A tryptophan on a short helix marks this binding site, with an asparagine next door and a phenylalanine on a nearby strand. The target is a GIY-YIG homing endonuclease from Pseudomonadota, and the binder is a helical miniprotein of 88 residues. Every structure and effect here is computed, with designs judged at their predicted interface, and none is measured.

Target sequence: MFQPQYFNVHWYGPYSFEDAEALSDPNLVLYMICGTHGIYGKSVPLYIGKTFRTPSKRLGEHKWIEHEPDPVQVYAAAISKPFQAWNEIEHDEEYPAPENSIIEKVESLIIFAHQPVYNSRSKAGTQTVSDDIVIFNTGRRSTLLPELSSMYWYA

Starting binder: SEEEESRRAQAEFDPYLERLREALERGDREEAERIMREIARFIKGQPKEIRKILLDMLGPVIIEYLARGGLAAYLVEALFEVLEGRRR

Modelled complex:
């Protein structure tokens, strides 16, 4: 019987590059850098990444930002506890960062589905995501698809 | 009793689910989102064990909608926003 794992990925932003570097919430484990793409236009995801701490440590690694024609916008996200049954949804305000393997699964699917120009990994197919998952992108998600499923890429 | 409180909550909850199903069948996203917020507020007002039961009743409605190709992210956002107290 089909029974995927569900995730809520809740996005905050937009932040300027400087404001994003000041983020200190350890539960923000994903970030997305948006900017101008020569074909796709303005405010599209140029890079999606992960961190175990804060986006600030990872943002400095992206030297290409200095060469972007427009200022970039940064979004950051927390990932919910995974659930398969809806009674597993927790009501606590505190939401511990998930294990790295969980973050990598979610990141990989989002990268694959959106193909950001500056990402080099996770763009070849669903082989990097072996489990059936469904992601709900909520909050300030910019142009990301509102929901994603690893199962759409099984042919 | 705890069992009677649970049965009363479930009976009171059933009409919310019927309204949600009808709004989803009509494709009325604004009404479905409004109903989902009402559902979430009702759930949040219940004791923890009753909340789990009501979520078990809600899940199949959302899963059936997803299986038919419905977009459910706005419903999930409304649910989590109310249950977790998130601001938009």
């Amino acid at each position: 019987m089909f029974q995927p794992q569900y995730f809520n990925v809740h996005w905050y932003g937009p932040y300027s590059f400087e404001d994003a570097e000041a983020l200190s919430d350890p539960n923000l484990v994903l970030y997305m850098i948006c900017g101008t793409h020569g074909i796709y236009g303005k405010s599209v995801p140029l890079y999606i990444g992960k961190t175990f701490r804060t986006p600030s440590k990872r943002l400095g690694e992206h030297k290409w930002i200095e060469h972007e024609p427009d200022p970039v916008q940064v979004y950051a996200a927390a990932i919910s506890k995974p659930f398969q049954a809806w009674n597993e949804i927790e009501h606590d305000e505190e939401y511990p960062a998930p294990e790295n393997s969980i973050i990598e699964k979610v990141e990989s699917l989002i990268i694959f589905a959106h193909q950001p120009v500056y990402n080099s990994r996770s763009k070849a197919g669903t082989q990097t995501v072996s489990d059936d998952i469904v992601i709900f992108n909520t909050g300030r998600r910019s142009t990301l698809l509102p929901e994603l499923s690893s199962m759409y890429w099984y042919a | 009793s705890e069992e009677e409180e649970s049965r009363r909550a479930q009976a009171e909850f059933d009409p919310y689910l019927e309204r949600l199903r009808e709004a989803l069948e009509r494709g009325d996203r604004e009404e479905a989102e409004r109903i989902m917020r009402e559902i979430a507020r009702f759930i949040k007002g219940q004791p923890k064990e009753i909340r789990k039961i009501l979520l078990d009743m809600l899940g199949p409605v959302i899963i059936e909608y997803l299986a038919r190709g419905g977009l459910a992210a706005y419903l999930v956002e409304a649910l989590f926003e109310v249950l977790e107290g998130r601001r938009r």

The binder's third and fourth helices lie against the target's Trp86, Asn87 and Phe136, and the loop between them meets the target's Glu147. Each variant carries mutations in the binder and is compared with the template, the best design so far.

Would mutating valine 76 to isoleucine and arginine 86 to leucine improve predicted binding? No, it's a setback. In the template, Val76 on the fourth helix rests against the target's Trp86 and Phe136, while Arg86 in the tail hydrogen-bonds to the target's Asn8 and His10. The variant has no reliable placement. Isoleucine may crowd the aromatic rings, and leucine cannot make arginine's hydrogen bonds, so either could be responsible.

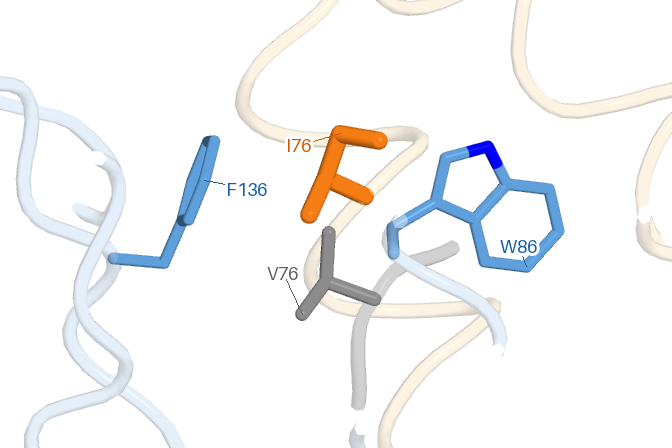
Valine 76 to isoleucine beside the target's Trp86 and Phe136, with the old side chain gray, the new one orange and target residues blue. Throughout, dashed lines are the polar contacts of just the one model drawn; the text goes by what most predictions agree on, which may be fewer bonds.

What do alanine 73 to serine and glutamate 84 to tyrosine do to complex formation? It is predicted to be favored, and this variant becomes the template. Ser73 keeps alanine's contacts with the target's Pro146 and Glu147 and adds Phe136. Glu84 only grazes the target's acidic Glu90, Asp92 and Glu93, whereas Tyr84 lies against Ile89, Glu90 and His91 and hydrogen-bonds to the Glu90 backbone. A neutral ring plausibly suits that acidic patch better, though the mutations share the credit.

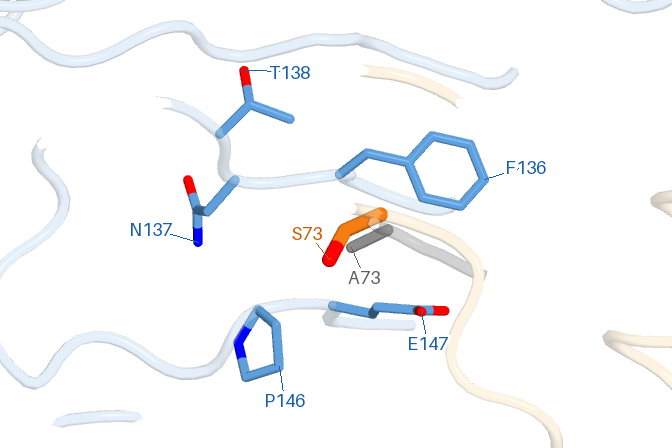
Alanine 73 to serine, with the target's Phe136, Pro146 and Glu147.

Do leucine 55 to valine, arginine 86 to methionine and arginine 87 to lysine make a better binder? No, a far poorer one is predicted, with no dependable pose. In the template, Leu55 on the third helix touches the target's Asn87, Arg86 now hydrogen-bonds to the target's Tyr95, and Arg87 skims its Tyr12. Valine's shorter reach or methionine's lack of a donor could explain the loss.

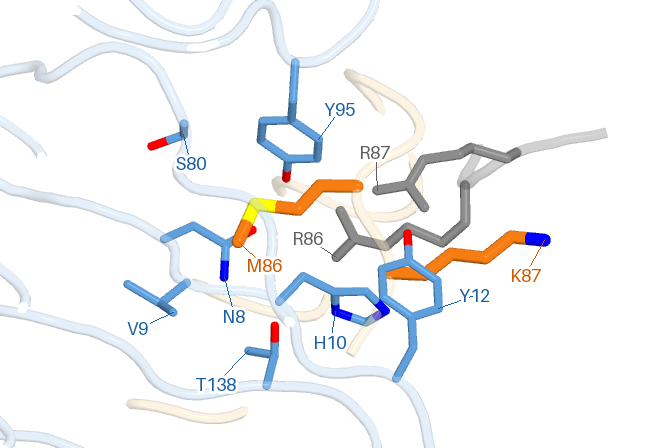
Arginine 86 to methionine and arginine 87 to lysine, overlaid on the template's pose near the target's Tyr12 and Tyr95.

Do glycine 59 to phenylalanine and leucine 71 to tyrosine weaken predicted binding? Yes, greatly, and the binder's position becomes uncertain. Gly59 just brushes the target's Trp86, and Leu71, in the connecting loop, leans on the target's Pro146 and Glu147. Both mutations add a bulky ring, and there may be no room for one or both.

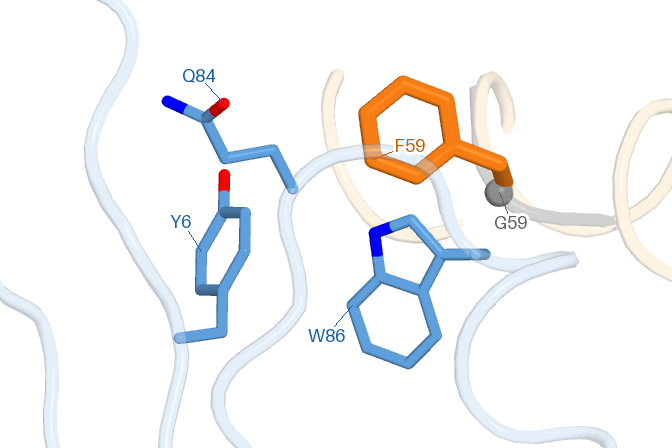
Glycine 59 to phenylalanine, overlaid on the template's pose near the target's Tyr6, Gln84 and Trp86.

Would aspartate 56 to histidine with leucine 83 to methionine improve on the template? No, this is a predicted setback, without a trustworthy pose. Asp56 hydrogen-bonds to the target's Asn87, while Leu83 hardly reaches the target's Ile89. A carboxylate is a good partner for an asparagine amide, which makes losing Asp56 the likelier cause, though it is not tested alone.

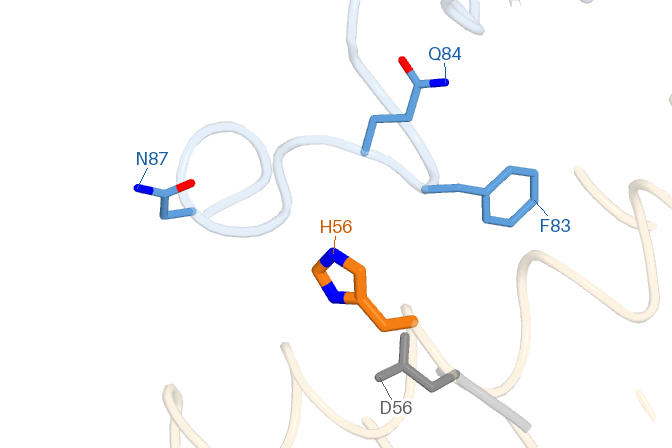
Aspartate 56 to histidine, with the target's Phe83, Gln84 and Asn87.

How does complex formation respond to aspartate 56 to asparagine, leucine 71 to histidine and alanine 72 to lysine? It is predicted to be strongly disfavored, and no clear binding mode emerges. Asparagine keeps the shape of Asp56 but removes the charge facing the target's Asn87. The other mutations alter the loop where Ala72 bonds through its backbone to the target's Glu147. Lysine might seem a natural partner for that glutamate, but it does not rescue this combination.

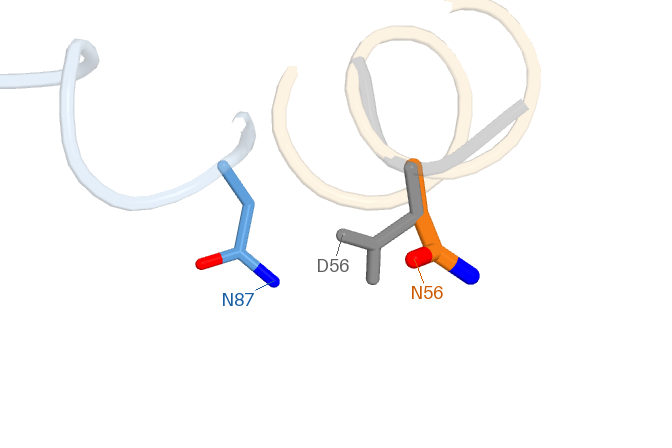
Aspartate 56 to asparagine, overlaid on the template's pose beside the target's Asn87.

Is the isoleucine 63 to phenylalanine variant the better binder? No, it is predicted to be much poorer. Ile63, on the third helix, makes only glancing contact with the target's Tyr6 and Trp86, and with phenylalanine the binder finds no convincing fit. A light contact need not mean spare room, and the rigid ring is probably too large here.

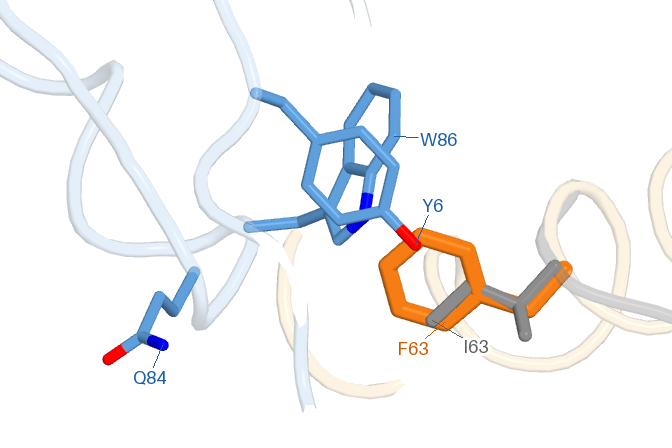
Isoleucine 63 to phenylalanine, overlaid on the template's pose near the target's Tyr6 and Trp86.

Does leucine 71 to serine make a weaker binder? No, a far stronger one is predicted, and it becomes the template. Leucine merely rests on the target's Pro146 and Glu147, while serine hydrogen-bonds to Glu147. A small hydroxyl probably suits that carboxylate better than a greasy side chain does. Elsewhere, the binder's Asp56 gains a bond to the target's Asn87 backbone, although Tyr84 loses its bond to the target's Glu90.

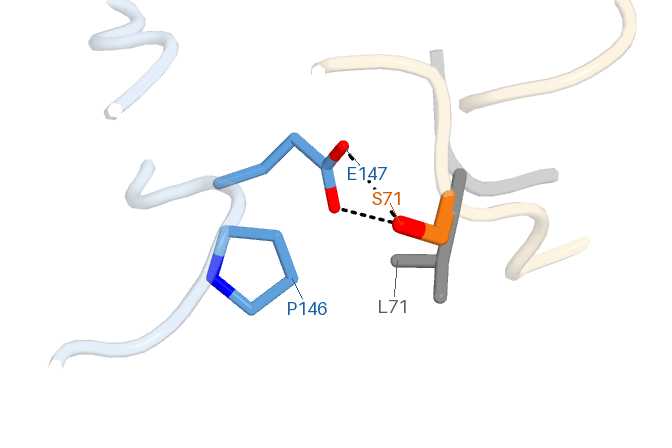
Leucine 71 to serine, with the target's Pro146 and Glu147.

Would leucine 55 to arginine and serine 71 to histidine be an improvement? No, they bring a large predicted setback and an unresolved pose. Leu55 now lies against the target's Asn87 and Glu90, where arginine could in principle form a salt bridge but might not fit. Histidine replaces the hydroxyl bonded to the target's Glu147. Every variant with a ring at position 71 fares badly, though always alongside other mutations.

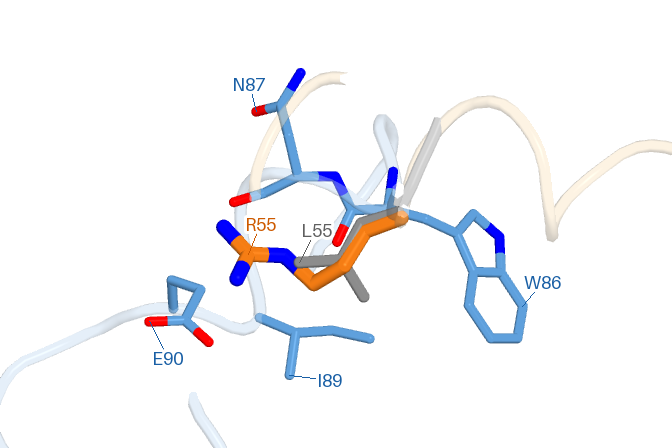
Leucine 55 to arginine, overlaid on the template's pose near the target's Trp86, Asn87 and Glu90.

What happens to the complex with serine 73 to lysine, valine 76 to tryptophan and glutamate 77 to threonine? Its formation is predicted to be heavily disfavored, with no credible docking. Ser73 and Val76 both sit against the target's Phe136, and Glu77 reaches across the target's Thr138 to the Gly139 backbone. The mutations plausibly overfill close-fitting positions while shortening the side chain that makes the hydrogen bond.

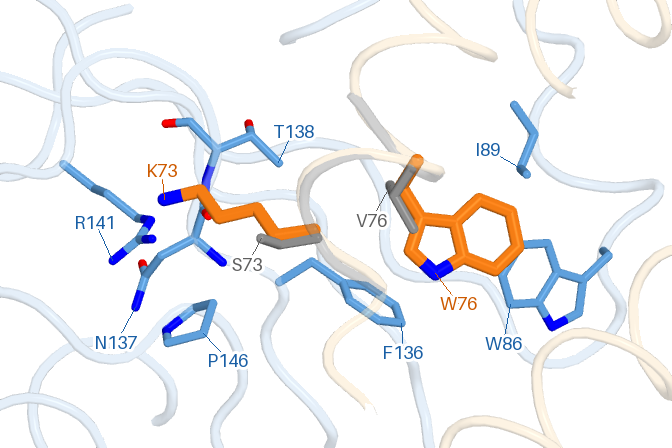
Serine 73 to lysine and valine 76 to tryptophan, overlaid on the template's pose near the target's Trp86, Phe136 and Pro146.

Does leucine 66 to tyrosine give a better binder? No, the prediction is far poorer. Leu66, on the third helix, touches the target's Phe136 and Glu147, and tyrosine adds Tyr6 and Val134. But the whole binder shifts, breaking the salt bridge from its Arg51 to the target's Glu90 and the contact from its Lys52 to the target's Asn87. The larger ring seems to win local contacts at the expense of the overall fit.

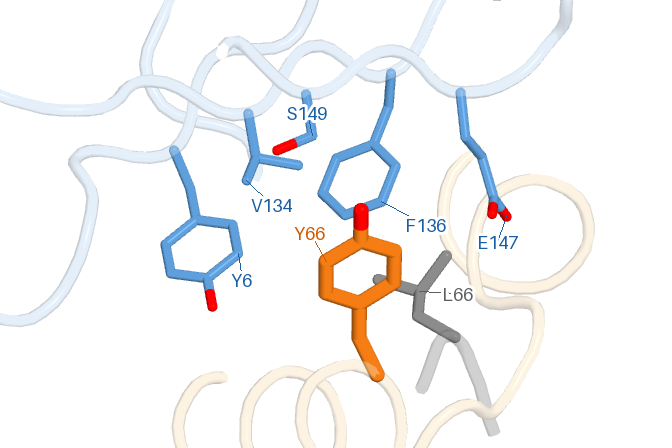
Leucine 66 to tyrosine, with the target's Tyr6, Val134, Phe136 and Glu147.

Does lysine 52 to glutamine weaken predicted binding? Yes, by a wide margin. Lys52, on the third helix, lies against the target's Asn87, and the variant cannot be placed with any certainty. That modest contact does not explain so large an effect.

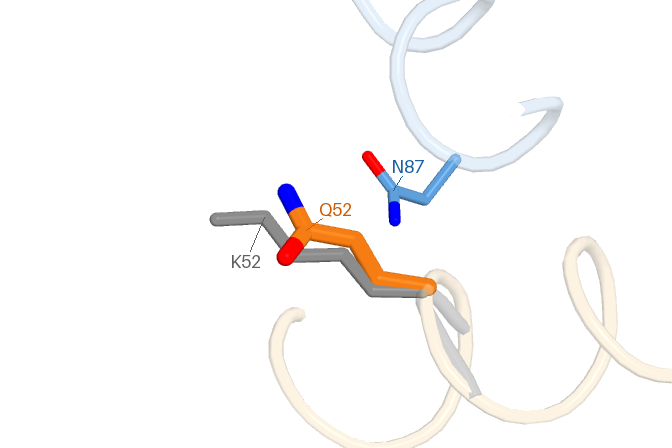
Lysine 52 to glutamine, overlaid on the template's pose beside the target's Asn87.

Would lysine 52 to asparagine improve the template? No, it is another large predicted setback. This shorter amide also leaves the pose in doubt, and the original contact with the target's Asn87 again offers no clear reason.

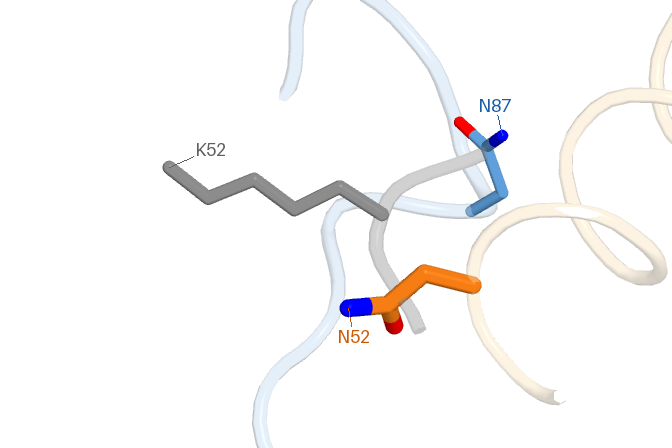
Lysine 52 to asparagine, beside the target's Asn87.

How do proline 60 to leucine, alanine 67 to lysine and serine 73 to alanine affect complex formation? It is predicted to be favored, giving a new template. Ala73 keeps serine's contacts with the target's Phe136, Pro146 and Glu147, so the hydroxyl looks dispensable. Positions 60 and 67 have no consistent target contact before or after. The binder's Val76 regains the target's Trp86, and its Phe80 regains the target's Phe83. Removing a proline may steady the third helix, but no mutation is isolated.

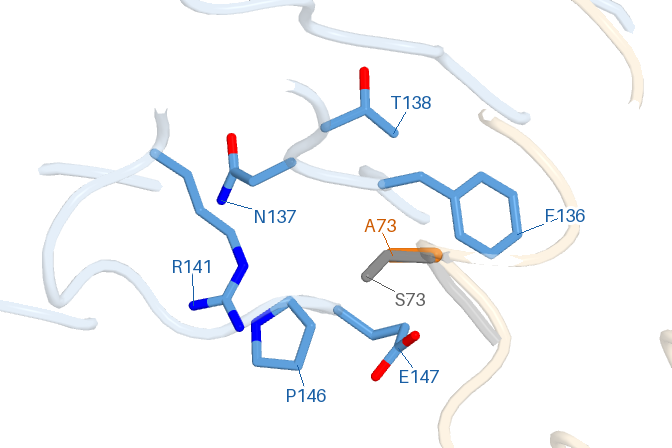
Serine 73 to alanine, with the target's Phe136, Pro146 and Glu147.

Do lysine 52 to serine, isoleucine 63 to leucine and glutamate 77 to aspartate make a better binder? No, it is predicted to be on par, and the template stays. Ser52 still touches the target's Asn87, Leu63 trades the target's Tyr6 for Pro4, and Asp77 loses the target's His10 but keeps the bond to its Gly139 backbone. In this company, position 52 manages without a positive charge, so charge alone is unlikely to explain the results with amides.

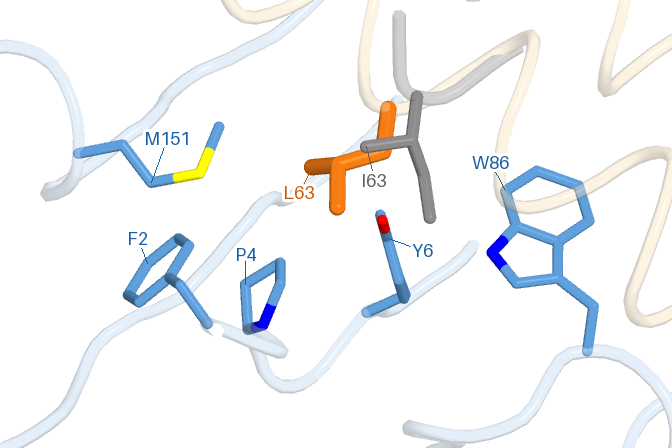
Isoleucine 63 to leucine, with the target's Pro4, Tyr6 and Trp86.

The best design carries proline 60 to leucine, alanine 67 to lysine, leucine 71 to serine and glutamate 84 to tyrosine. It is predicted to bind far better than the start, with a confidently modelled interface.

Final binder: SEEEESRRAQAEFDPYLERLREALERGDREEAERIMREIARFIKGQPKEIRKILLDMLGLVIIEYLKRGGSAAYLVEALFEVLYGRRR

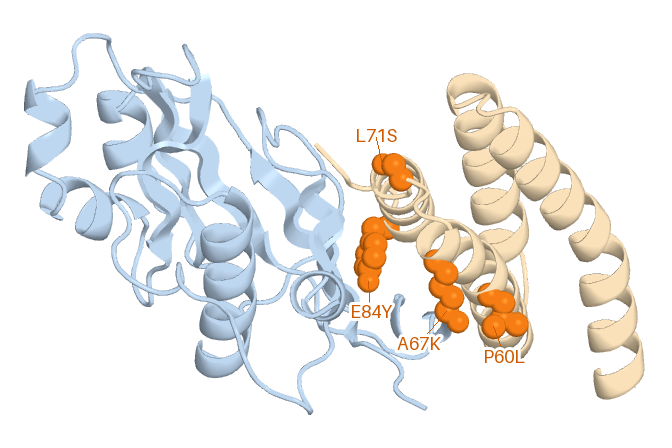
The final complex, with the target pale blue, the binder pale orange and side chains that differ from the start as orange spheres.

The predictions favor a binder that covers the target's Trp86 and Phe136 with modest aliphatic side chains, here Ile62, Leu66, Val76 and Leu79, with the binder's Phe80 against the target's Phe83 and Ile89. Polar anchors surround that core. The target's Glu147 is best met by a serine at binder position 71 and the backbone of small residues at 72 and 73. Aspartate at 56 pairs with the target's Asn87, an acid at 77 with its Gly139 backbone, and arginine at 51 with its Glu90, while tyrosine at 84 appears to suit its acidic loop.

The predictions mostly disfavor added bulk. Aromatic rings at binder positions 63 and 66 are costly on their own, and those at 59, 71 and 76 appear only in losing combinations. Amides at 52 are also best avoided, though the reason is unclear.